Scientist: The target is a DNA alkylation repair protein from Labilibaculum: MEEGFLFKDVYNKHLIENMASNMQNSWSEFNISSFVNSIAPKLDALSLSKRSQLICIELYNHLPKDYPKALKILLNSFNPEMGTTKIQGFEGFYYMPIADYVSRFGLEKEDFQLSINALIEITKRFTSENAIRPFIRKFPEETFQYLHQWTNNENVHVRRLVSEGTRPKLPWASPLREFQKDPSPVLELLEKLKEDDELYVRRSVANNLNDIAKDHPDLVVETLTRWNKTNNKGTQWIIGHASRTLLKQGHPKALTLLGYLQNIKIRVNNLRVNRPTCQLGDEIEFSFELESLSADKQNLMIDFIVHYMKANGRTAPKVFKLSKKSIPENGCLTFKKKISFKPITTRKHYLGQHEIEIQINGMKYGKVSFVVE

The starting design is a 66-residue minibinder: MKKFSKKEIKKIVKRAKKEIKELFDELEEDGEIEAAKEDFEEREDNGEIDVQQYFILHDKLEEKKK

Predicted structure:
């Protein structure tokens, strides 16, 4: 692999030629030369998404205008589907412009059935998580009928699509605002997937619940509490993964659900920084000890909060995970952590007083200050 | 398309992550960019980002740079 590989070069002349050949094998009238020449000379000037858009448009220009006929040609041109959920390289990008084709040119009532069935075949090769969303918006009842059926599909990628495609806050996509407001239809789908055998599906379910929790934290905690009554290990994994943001923010019922009690018996001792000042561009180290005051073992979710100085002269908190630990009866644990103030980090740093605060099971246990200069 | 070994794919993904962080640093600090950065960090911490999503985010940030 060359270190000079540009990510946009997943769409290159070789891919375009391959696609054109596959189209002609499926439909002998497909003009390979015209398709390649309309795309390949333009690639250098285009970003990844613009390359995909150009391919989508030129497929439209080079396939029959009759959508059912064009779609059949596309489907018959497909390479074999994915055999695994493991890292698959970048071959799936071949299908991104085809998924866009379905969403762009197949979003009419008379084409719905053909398009929704095409999305199943596409998702087995490249996730249809984005392409299905226009159908959810325009034909919500009809699309959800298929989504419910697909919770029982034998293909793992199709089941994952049910969850991933309905995420209210799918990464880098337009949100599904109706489900941000009322997540009930999505929760009904997730109920059917809560014991899915495949981690690939369960991870999507957990991430979907995390999206919902951002607007409906109590509803998600209620759902996860009900799911926690099962002995299914996959469901238990979902509960833990879906709760991570809520736990980081100290949601009391989420902490209790996962065994992190609020009324723990513990003391933070010797919370200190290694020096009272830190130069901009340098590091500072804090340390502390946890002492158990209980005769019982206690499960601890240990976070720290950095109160960063901002341009306006006020501070703003950011919560960081430090550790998850069980502290034995009458036990003691010691922690150290470095915090960087290097200017090349993704966070702009301001001079002035900063604080480090210890948070355990959502409760605050002490602060220490230092000055960045 | 060229096939990459499992090891090569991991190196490419690691480079994509690094370039995304650099792109966030280069872009104008405003509410949308700061919010997008925090969202990315949260999702990365939660294991929510697959290989193709790194490329898509990288592309979106490159477009904003213009």
């Amino acid at each position: 692999m060359e270190e000079g590989f540009l990510f946009k070069d997943v769409y290159n002349k070789h891919l375009i030629e391959n696609m054109a050949s596959n189209m002609q094998n499926s439909w002998s009238e497909f003009n390979i030369s015209s398709f390649v020449n309309s795309i390949a000379p333009k690639l250098d000037a285009l970003s990844l998404s613009k390359r995909s858009q150009l391919i989508c448009i030129e497929l439209y220009n080079h396939l029959p205008k009759d959508y059912p006929k064009a779609l059949k040609i596309l489907l018959n041109s497909f390479n074999p589907e994915m055999g695994t959920t493991k890292i698959q390289g970048f071959e799936g990008f071949y299908y991104m412009p085809i998924a866009d084709y379905v969403s762009r040119f197949g979003l009419e009532k008379e084409d719905f059935q053909l398009s929704i069935n095409a999305l199943i075949e596409i998702t087995k090769r490249f996730t249809s998580e984005n392409a299905i969303r226009p159908f959810i918006r325009k034909f919500p009842e009809e699309t959800f009928q298929y989504l419910h059926q697909w919770t029982n599909n034998e293909n793992v990628h199709v089941r994952r699509l049910v969850s991933e495609g309905t995420r209210p806050k799918l990464p880098w996509a337009s949100p599904l605002r109706e489900f941000q407001k009322d997540p009930s239809p999505v929760l009904e789908l997730l109920e059917k997937l809560k014991e899915d055998d495949e981690l690939y599906v369960r991870r999507s379910v957990a991430n979907n619940l995390n999206d919902i929790a951002k607007d409906h934290p109590d509803l998600v905690v209620e759902t996860l509490t009900r799911w926690n009554k099962t002995n299914n290990k996959g469901t238990q994994w979902i509960i833990g993964h879906a709760s991570r943001t809520l736990l980081k923010q100290g949601h009391p019922k989420a902490l209790t659900l996962l065994g992190y009690l609020q009324n723990i018996k513990i003391r933070v001792n010797n919370l200190r920084v290694n020096r009272p000042t830190c130069q901009l561009g340098d590091e500072i180290e804090f340390s502390f000890e946890l002492e158990s005051l209980s005769a019982d073992k206690q499960n601890l979710m240990i976070d720290f909060i950095v109160h960063y100085m901002k341009a306006n002269g006020r501070t703003a908190p950011k919560v960081f995970k430090l550790s998850k630990k069980s502290i034995p009866e009458n036990g003691c644990l010691t922690f150290k952590k470095k915090i960087s103030f290097k200017p090349i980090t993704t966070r702009k740093h301001y001079l002035g007083q900063h604080e480090i605060e210890i948070q355990i099971n959502g409760m605050k246990y002490g602060k220490v200050s230092f000055v960045v200069e | 398309m060229k096939k990459f070994s499992k090891k090569e794919i991991k190196k490419i993904v690691k480079r994509a992550k690094k370039e995304i962080k650099e792109l966030f640093d280069e872009l104008e600090e405003d509410g949308e960019i700061e919010a997008a950065k925090e969202d990315f960090e949260e999702r990365e911490d939660n294991g929510e980002i697959d290989v193709q999503q790194y490329f898509i985010l990288h592309d979106k940030l490159e477009e904003k740079k213009k």

Where does it sit?

Colleague: Its first and third helices cover an aromatic patch around target F5, F7, F90 and F93. Its second and third helices meet target W172, near basic residues such as R167 and K169. All structures and binding changes here are computed, not measured.

Scientist: Call the best design so far the template. Is E41D/D59N tighter, looser or the same?

Colleague: Looser, by prediction. The shorter binder D41 loses a salt bridge to target K318 and a hydrogen bond to T346. Binder N59 still bonds to the target's S49 backbone, but no longer to that side chain or the L48 backbone. Either substitution could be responsible.

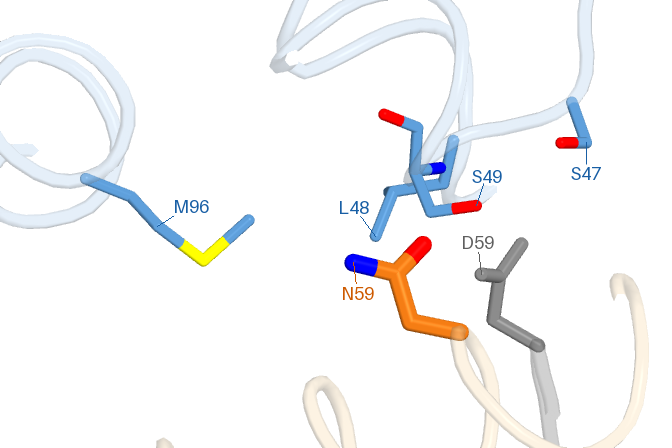
D59N beside target S47, L48 and S49, with the old side chain gray, the new orange and target residues blue. Dashes in these pictures mark polar contacts in a single prediction; a bond that most other predictions lack is treated as absent in the text.

Scientist: True or false: K2L/R43K changes binding very little.

Colleague: False; predicted binding improves, making this the template. Binder L2 settles against target F5. Binder K43 trades contacts with target K169 and P171 for a salt bridge to E164, though positive charges remain nearby. The pose also shifts, so the credit is hard to assign.

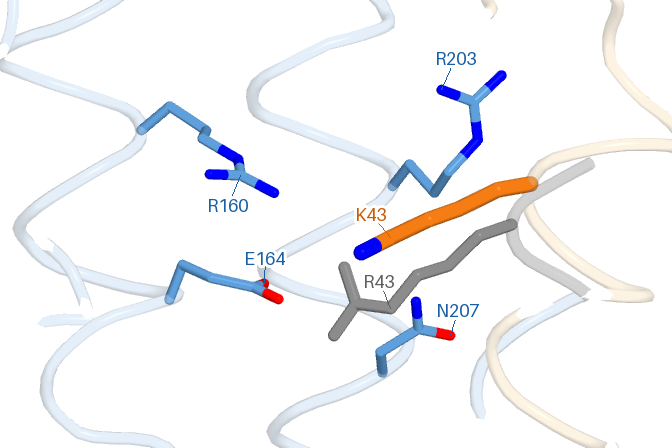
R43K near target R160 and E164, with the old binder laid onto the new pose.

Scientist: Does F55L push affinity up or down?

Colleague: Up, in the model, and it joins the template. Binder L55 keeps target F7, F90 and F93 while giving up F5 and V10. A smaller hydrophobic side chain may fit more comfortably among those rings.

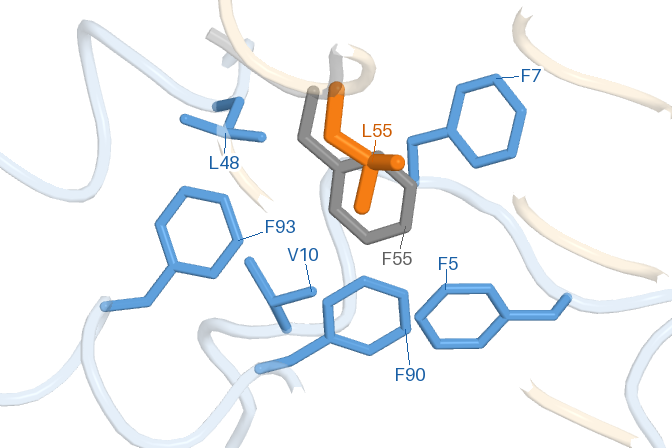
F55L among target F7, F90 and F93.

Scientist: How would binding shift with A35I?

Colleague: It is predicted to weaken. Binder A35 only grazes target P171, whereas isoleucine reaches K169 and K214. The pose moves and the binder's N-terminal contacts rearrange, so the added bulk may disturb the fit elsewhere.

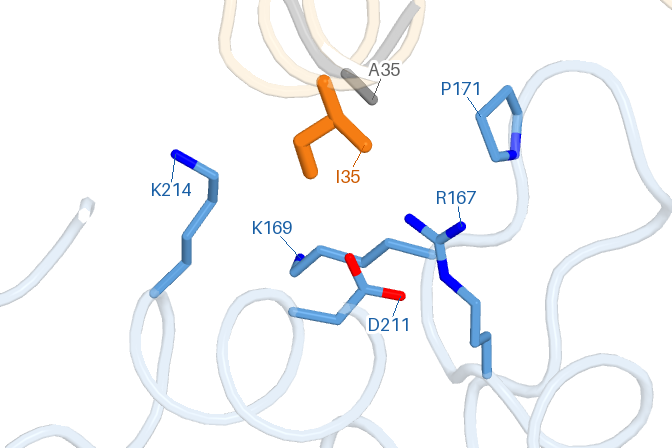
A35I beside target K169, P171 and K214.

Scientist: Would the E19L/E38I/D59Y/L61M mutant lose grip?

Colleague: Yes, its predicted grip loosens sharply, and it cannot be placed reliably. In the template, binder E38 bonds to target N210 and K214, binder D59 to target L48 and S49, and binder L61 touches target W172. Losing those polar bonds may matter, but no substitution can be singled out.

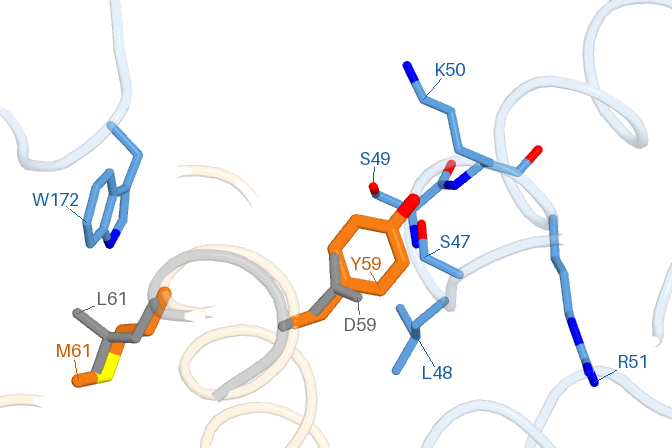
D59Y/L61M near target L48, S49 and W172, with the mutant laid onto the earlier pose.

Scientist: Your verdict on L2K: tighter, looser or the same?

Colleague: About the same, as modelled, so L2 stays. Restoring lysine removes the contact with target F5 at little cost. That hints that R43K mattered more in the earlier pair, although the template has since changed.

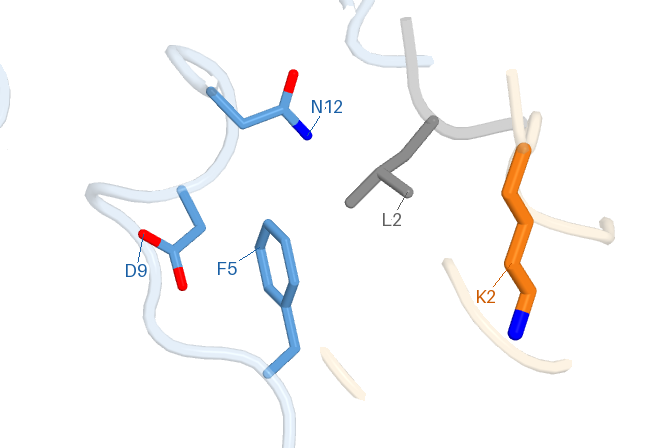
L2K near target F5, D9 and N12.

Scientist: True or false: I9L/E28D/H58Y/K60M makes little difference.

Colleague: False; predicted binding deteriorates greatly. In the template, these positions touch target Q88 and F90, R347, F7, and W172, respectively. The mutant has no trustworthy placement, so contacts cannot identify the cause.

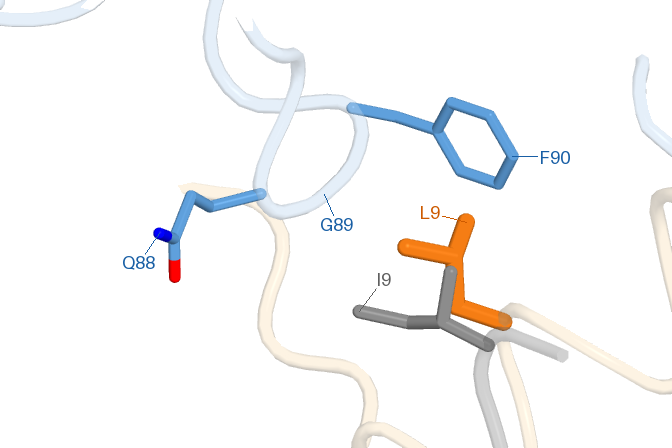
I9L beside target Q88, G89 and F90.

Scientist: Would you expect E8Q/G31E/A35I/N46D to move affinity up or down?

Colleague: Up, by prediction, and it becomes the template. Binder Q8 removes a negative charge beside target E2, while binder E31 and D46 gain salt bridges to target K169 and R203, respectively. Binder I35 rests against target K169 and P171. Since A35I alone hurts, better charge matching plausibly drives the gain.

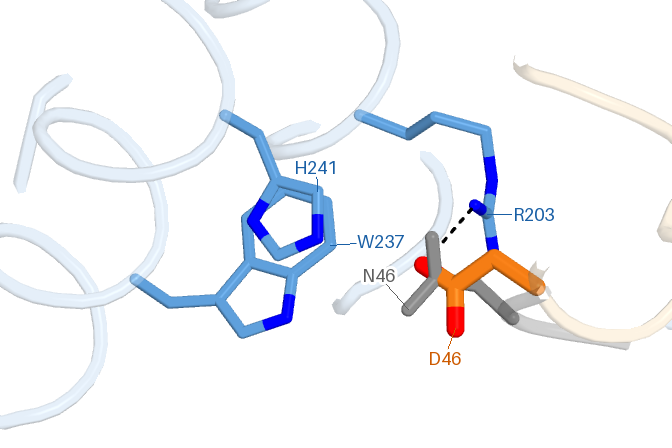
N46D beside target R203, W237 and H241.

Scientist: How would binding respond to F4M?

Colleague: Little shift is predicted, so F4 stays. Methionine loses target M1 but still covers F5 and F90, suggesting that a ring is optional here.

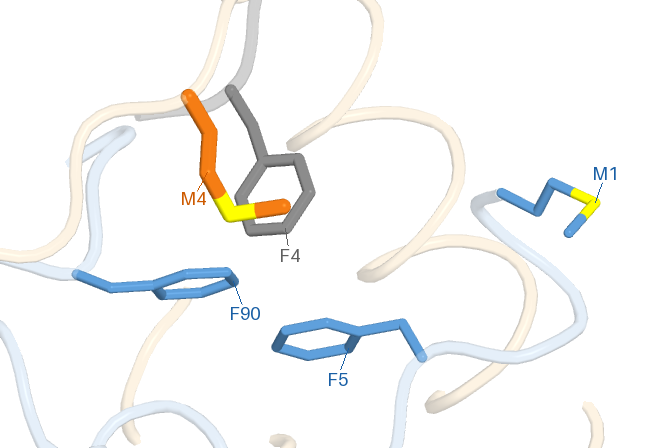
F4M beside target M1, F5 and F90.

Scientist: Would L55Y loosen the grip?

Colleague: Yes, the model predicts a large loss. Tyrosine regains target F5 and V10, yet binder I9 loses target F90 and binder I12 loses target F5. Both aromatics trail leucine here, which suggests crowding, and burying a hydroxyl may add a further cost.

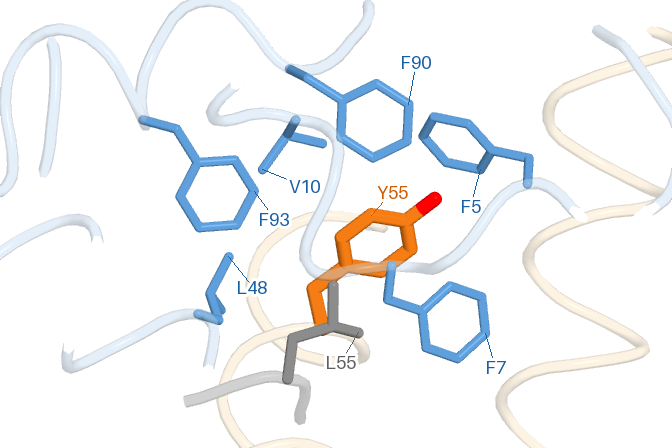
L55Y among target F5, F7, V10, F90 and F93.

Scientist: Tighter, looser or the same for I12V/E48D?

Colleague: Much the same in the prediction, so neither is kept. Binder V12 retains target F5, F7 and F90 but loses E2. Binder D48 pairs with target R203, where glutamate had no stable partner. The effects may be small or may cancel.

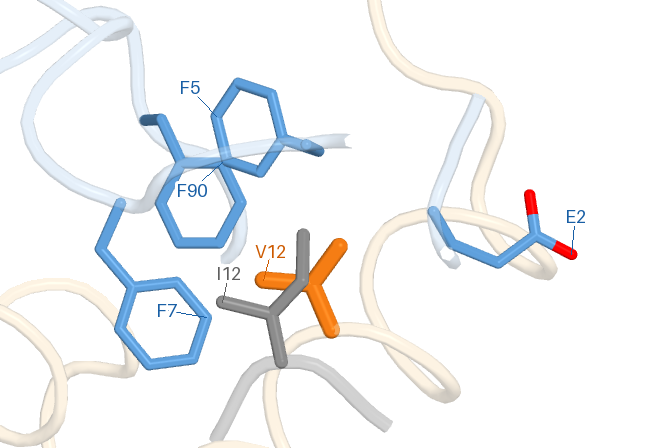
I12V beside target E2, F5, F7 and F90.

Scientist: True or false: L61P hardly alters binding.

Colleague: False; modelled binding falls steeply. Proline still touches target W172, but binder L57 loses that ring. Proline lacks the backbone hydrogen bond donor a helix needs, so it may distort the third helix.

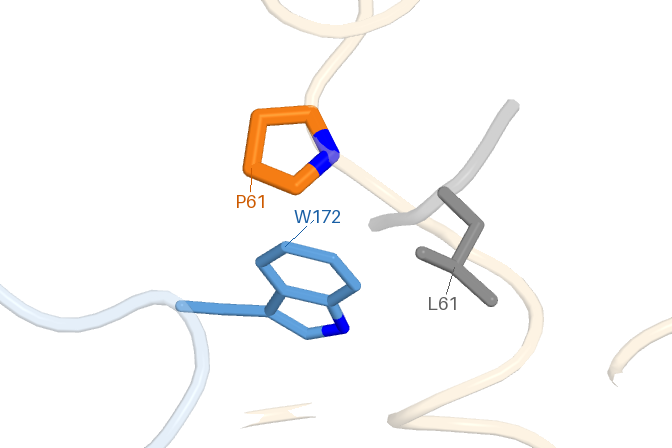
L61P beside target W172, with the old binder laid onto the new pose.

Scientist: Does Q52Y/K60L raise or lower affinity?

Colleague: Neither, the prediction suggests, and the template stands. Binder Y52 exchanges hydrogen bonds to the target's G92 and F93 backbone for one to the T127 backbone. Binder L60 lies against target W172 as lysine does, so nonpolar contact may suffice there.

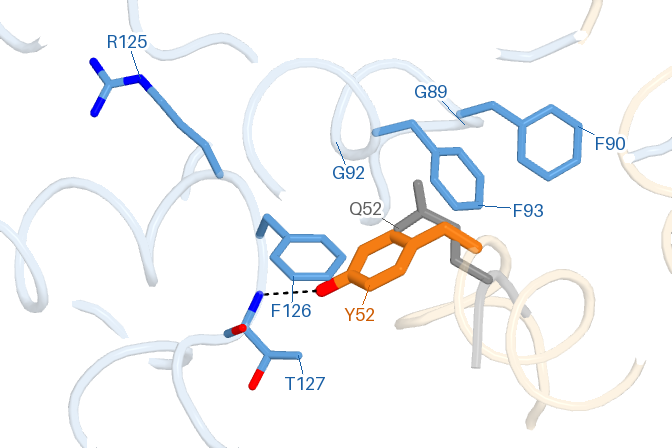
Q52Y among target G92, F93, F126 and T127.

Scientist: How would binding shift with R15E/E41D/E42L/Q53F?

Colleague: It is expected to stay about level, so none carries forward. Binder E15 keeps target F7 but loses bonds to the E2 and F5 backbone. Binder L42 gives up a salt bridge to target R244 while adding contact with R203, W237 and H241, perhaps compensating. Binder positions 41 and 53 make little contact either way.

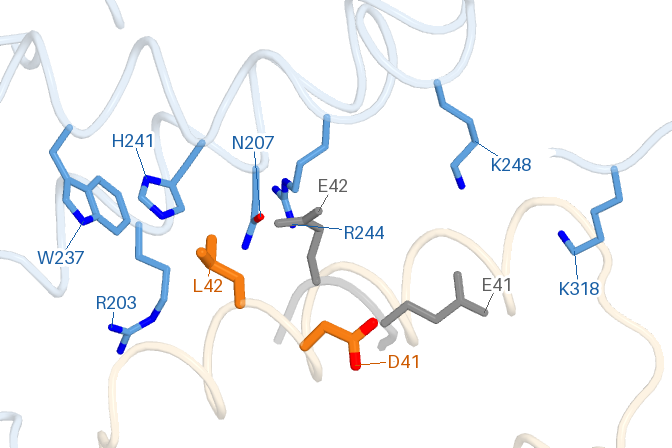
E42L/E41D near target W237, H241, R244 and K318.

Scientist: Would the I49R mutant lose grip?

Colleague: No, its predicted grip is about the same, and I49 stays. Arginine keeps target Y200, reaches K86 and pairs with E198, but the backbone bond to target I87 disappears. Meanwhile, target R203 switches its salt bridge from binder D46 to D45. It looks like an even trade.

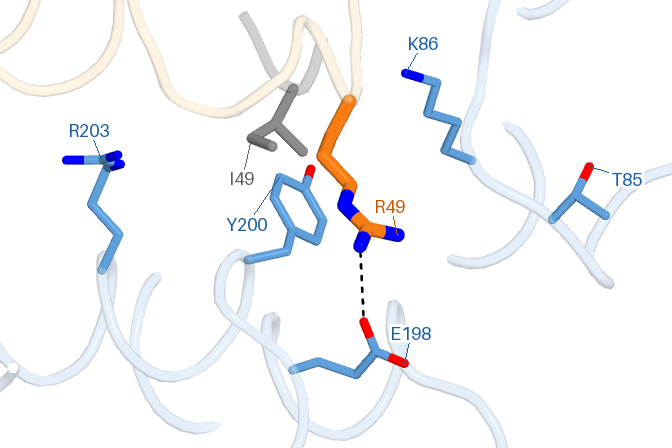
I49R beside target K86, E198 and Y200.

Scientist: And your verdict on D25E?

Colleague: Similar computed binding, so the template is unchanged. Contact with target T345 gives way to a bond between the binder's backbone and that of target T346. Either acid seems acceptable.

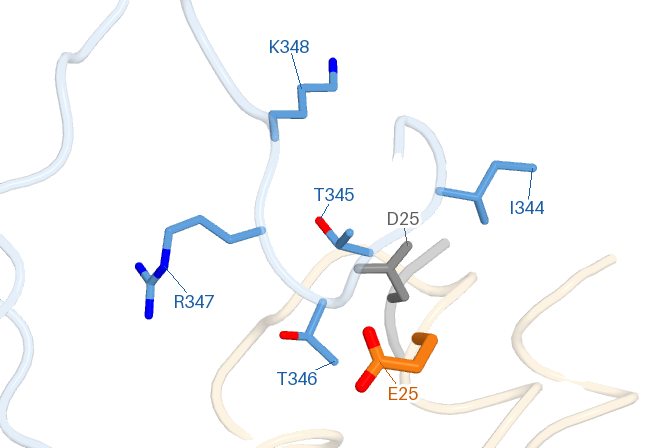
D25E beside target T345 and T346.

Scientist: True or false: A16S changes binding very little.

Colleague: False; predicted binding is far weaker. Binder A16 sits against target F7, whereas serine finds no lasting contact and the binder adopts a different pose. A hydroxyl may be unwelcome in this nonpolar spot, or serine may destabilize the first helix.

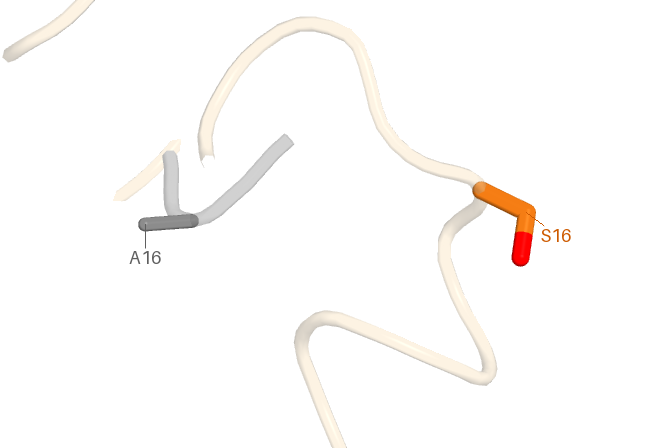
A16S, with the old binder laid onto the new pose.

Scientist: Which design is best overall?

Colleague: The one carrying K2L/E8Q/G31E/A35I/R43K/N46D/F55L. Its interface is confidently modelled, and its predicted binding is far better than the starting design's.

Its sequence is: MLKFSKKQIKKIVKRAKKEIKELFDELEEDEEIEIAKEDFEEKEDDGEIDVQQYLILHDKLEEKKK

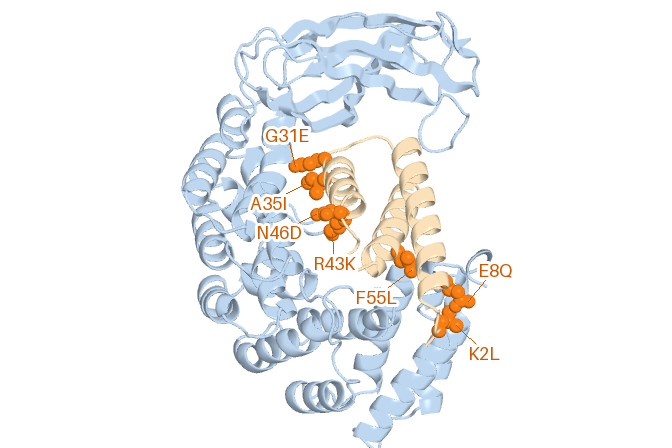
The final complex, with the target pale blue, the binder pale orange and side chains that differ from the start as orange spheres.

Scientist: So what does this target want from a binder?

Colleague: The predictions favor a closely fitted hydrophobic surface over target F5, F7, F90 and F93, supplied by binder F4, I9, I12, A16 and L55. The clearest preferences are leucine over aromatics at 55 and alanine over serine at 16, while position 4 also accepts methionine. They favor an intact third helix too, with binder L57, K60 and L61 against target W172, and binder D59 bonding to target L48 and S49.

Around these patches, they favor complementary charge: binder E31, E38, D39 and D46 face target K169, K214, R167 and R203, respectively, and neutral binder Q8 lies near target E2. Those preferences, like the one for binder D59, rest on contacts and grouped substitutions, and an extra salt bridge does not always help. The predictions argue against tyrosine at binder position 55, serine at 16, proline at 61, and isoleucine at 35 on its own.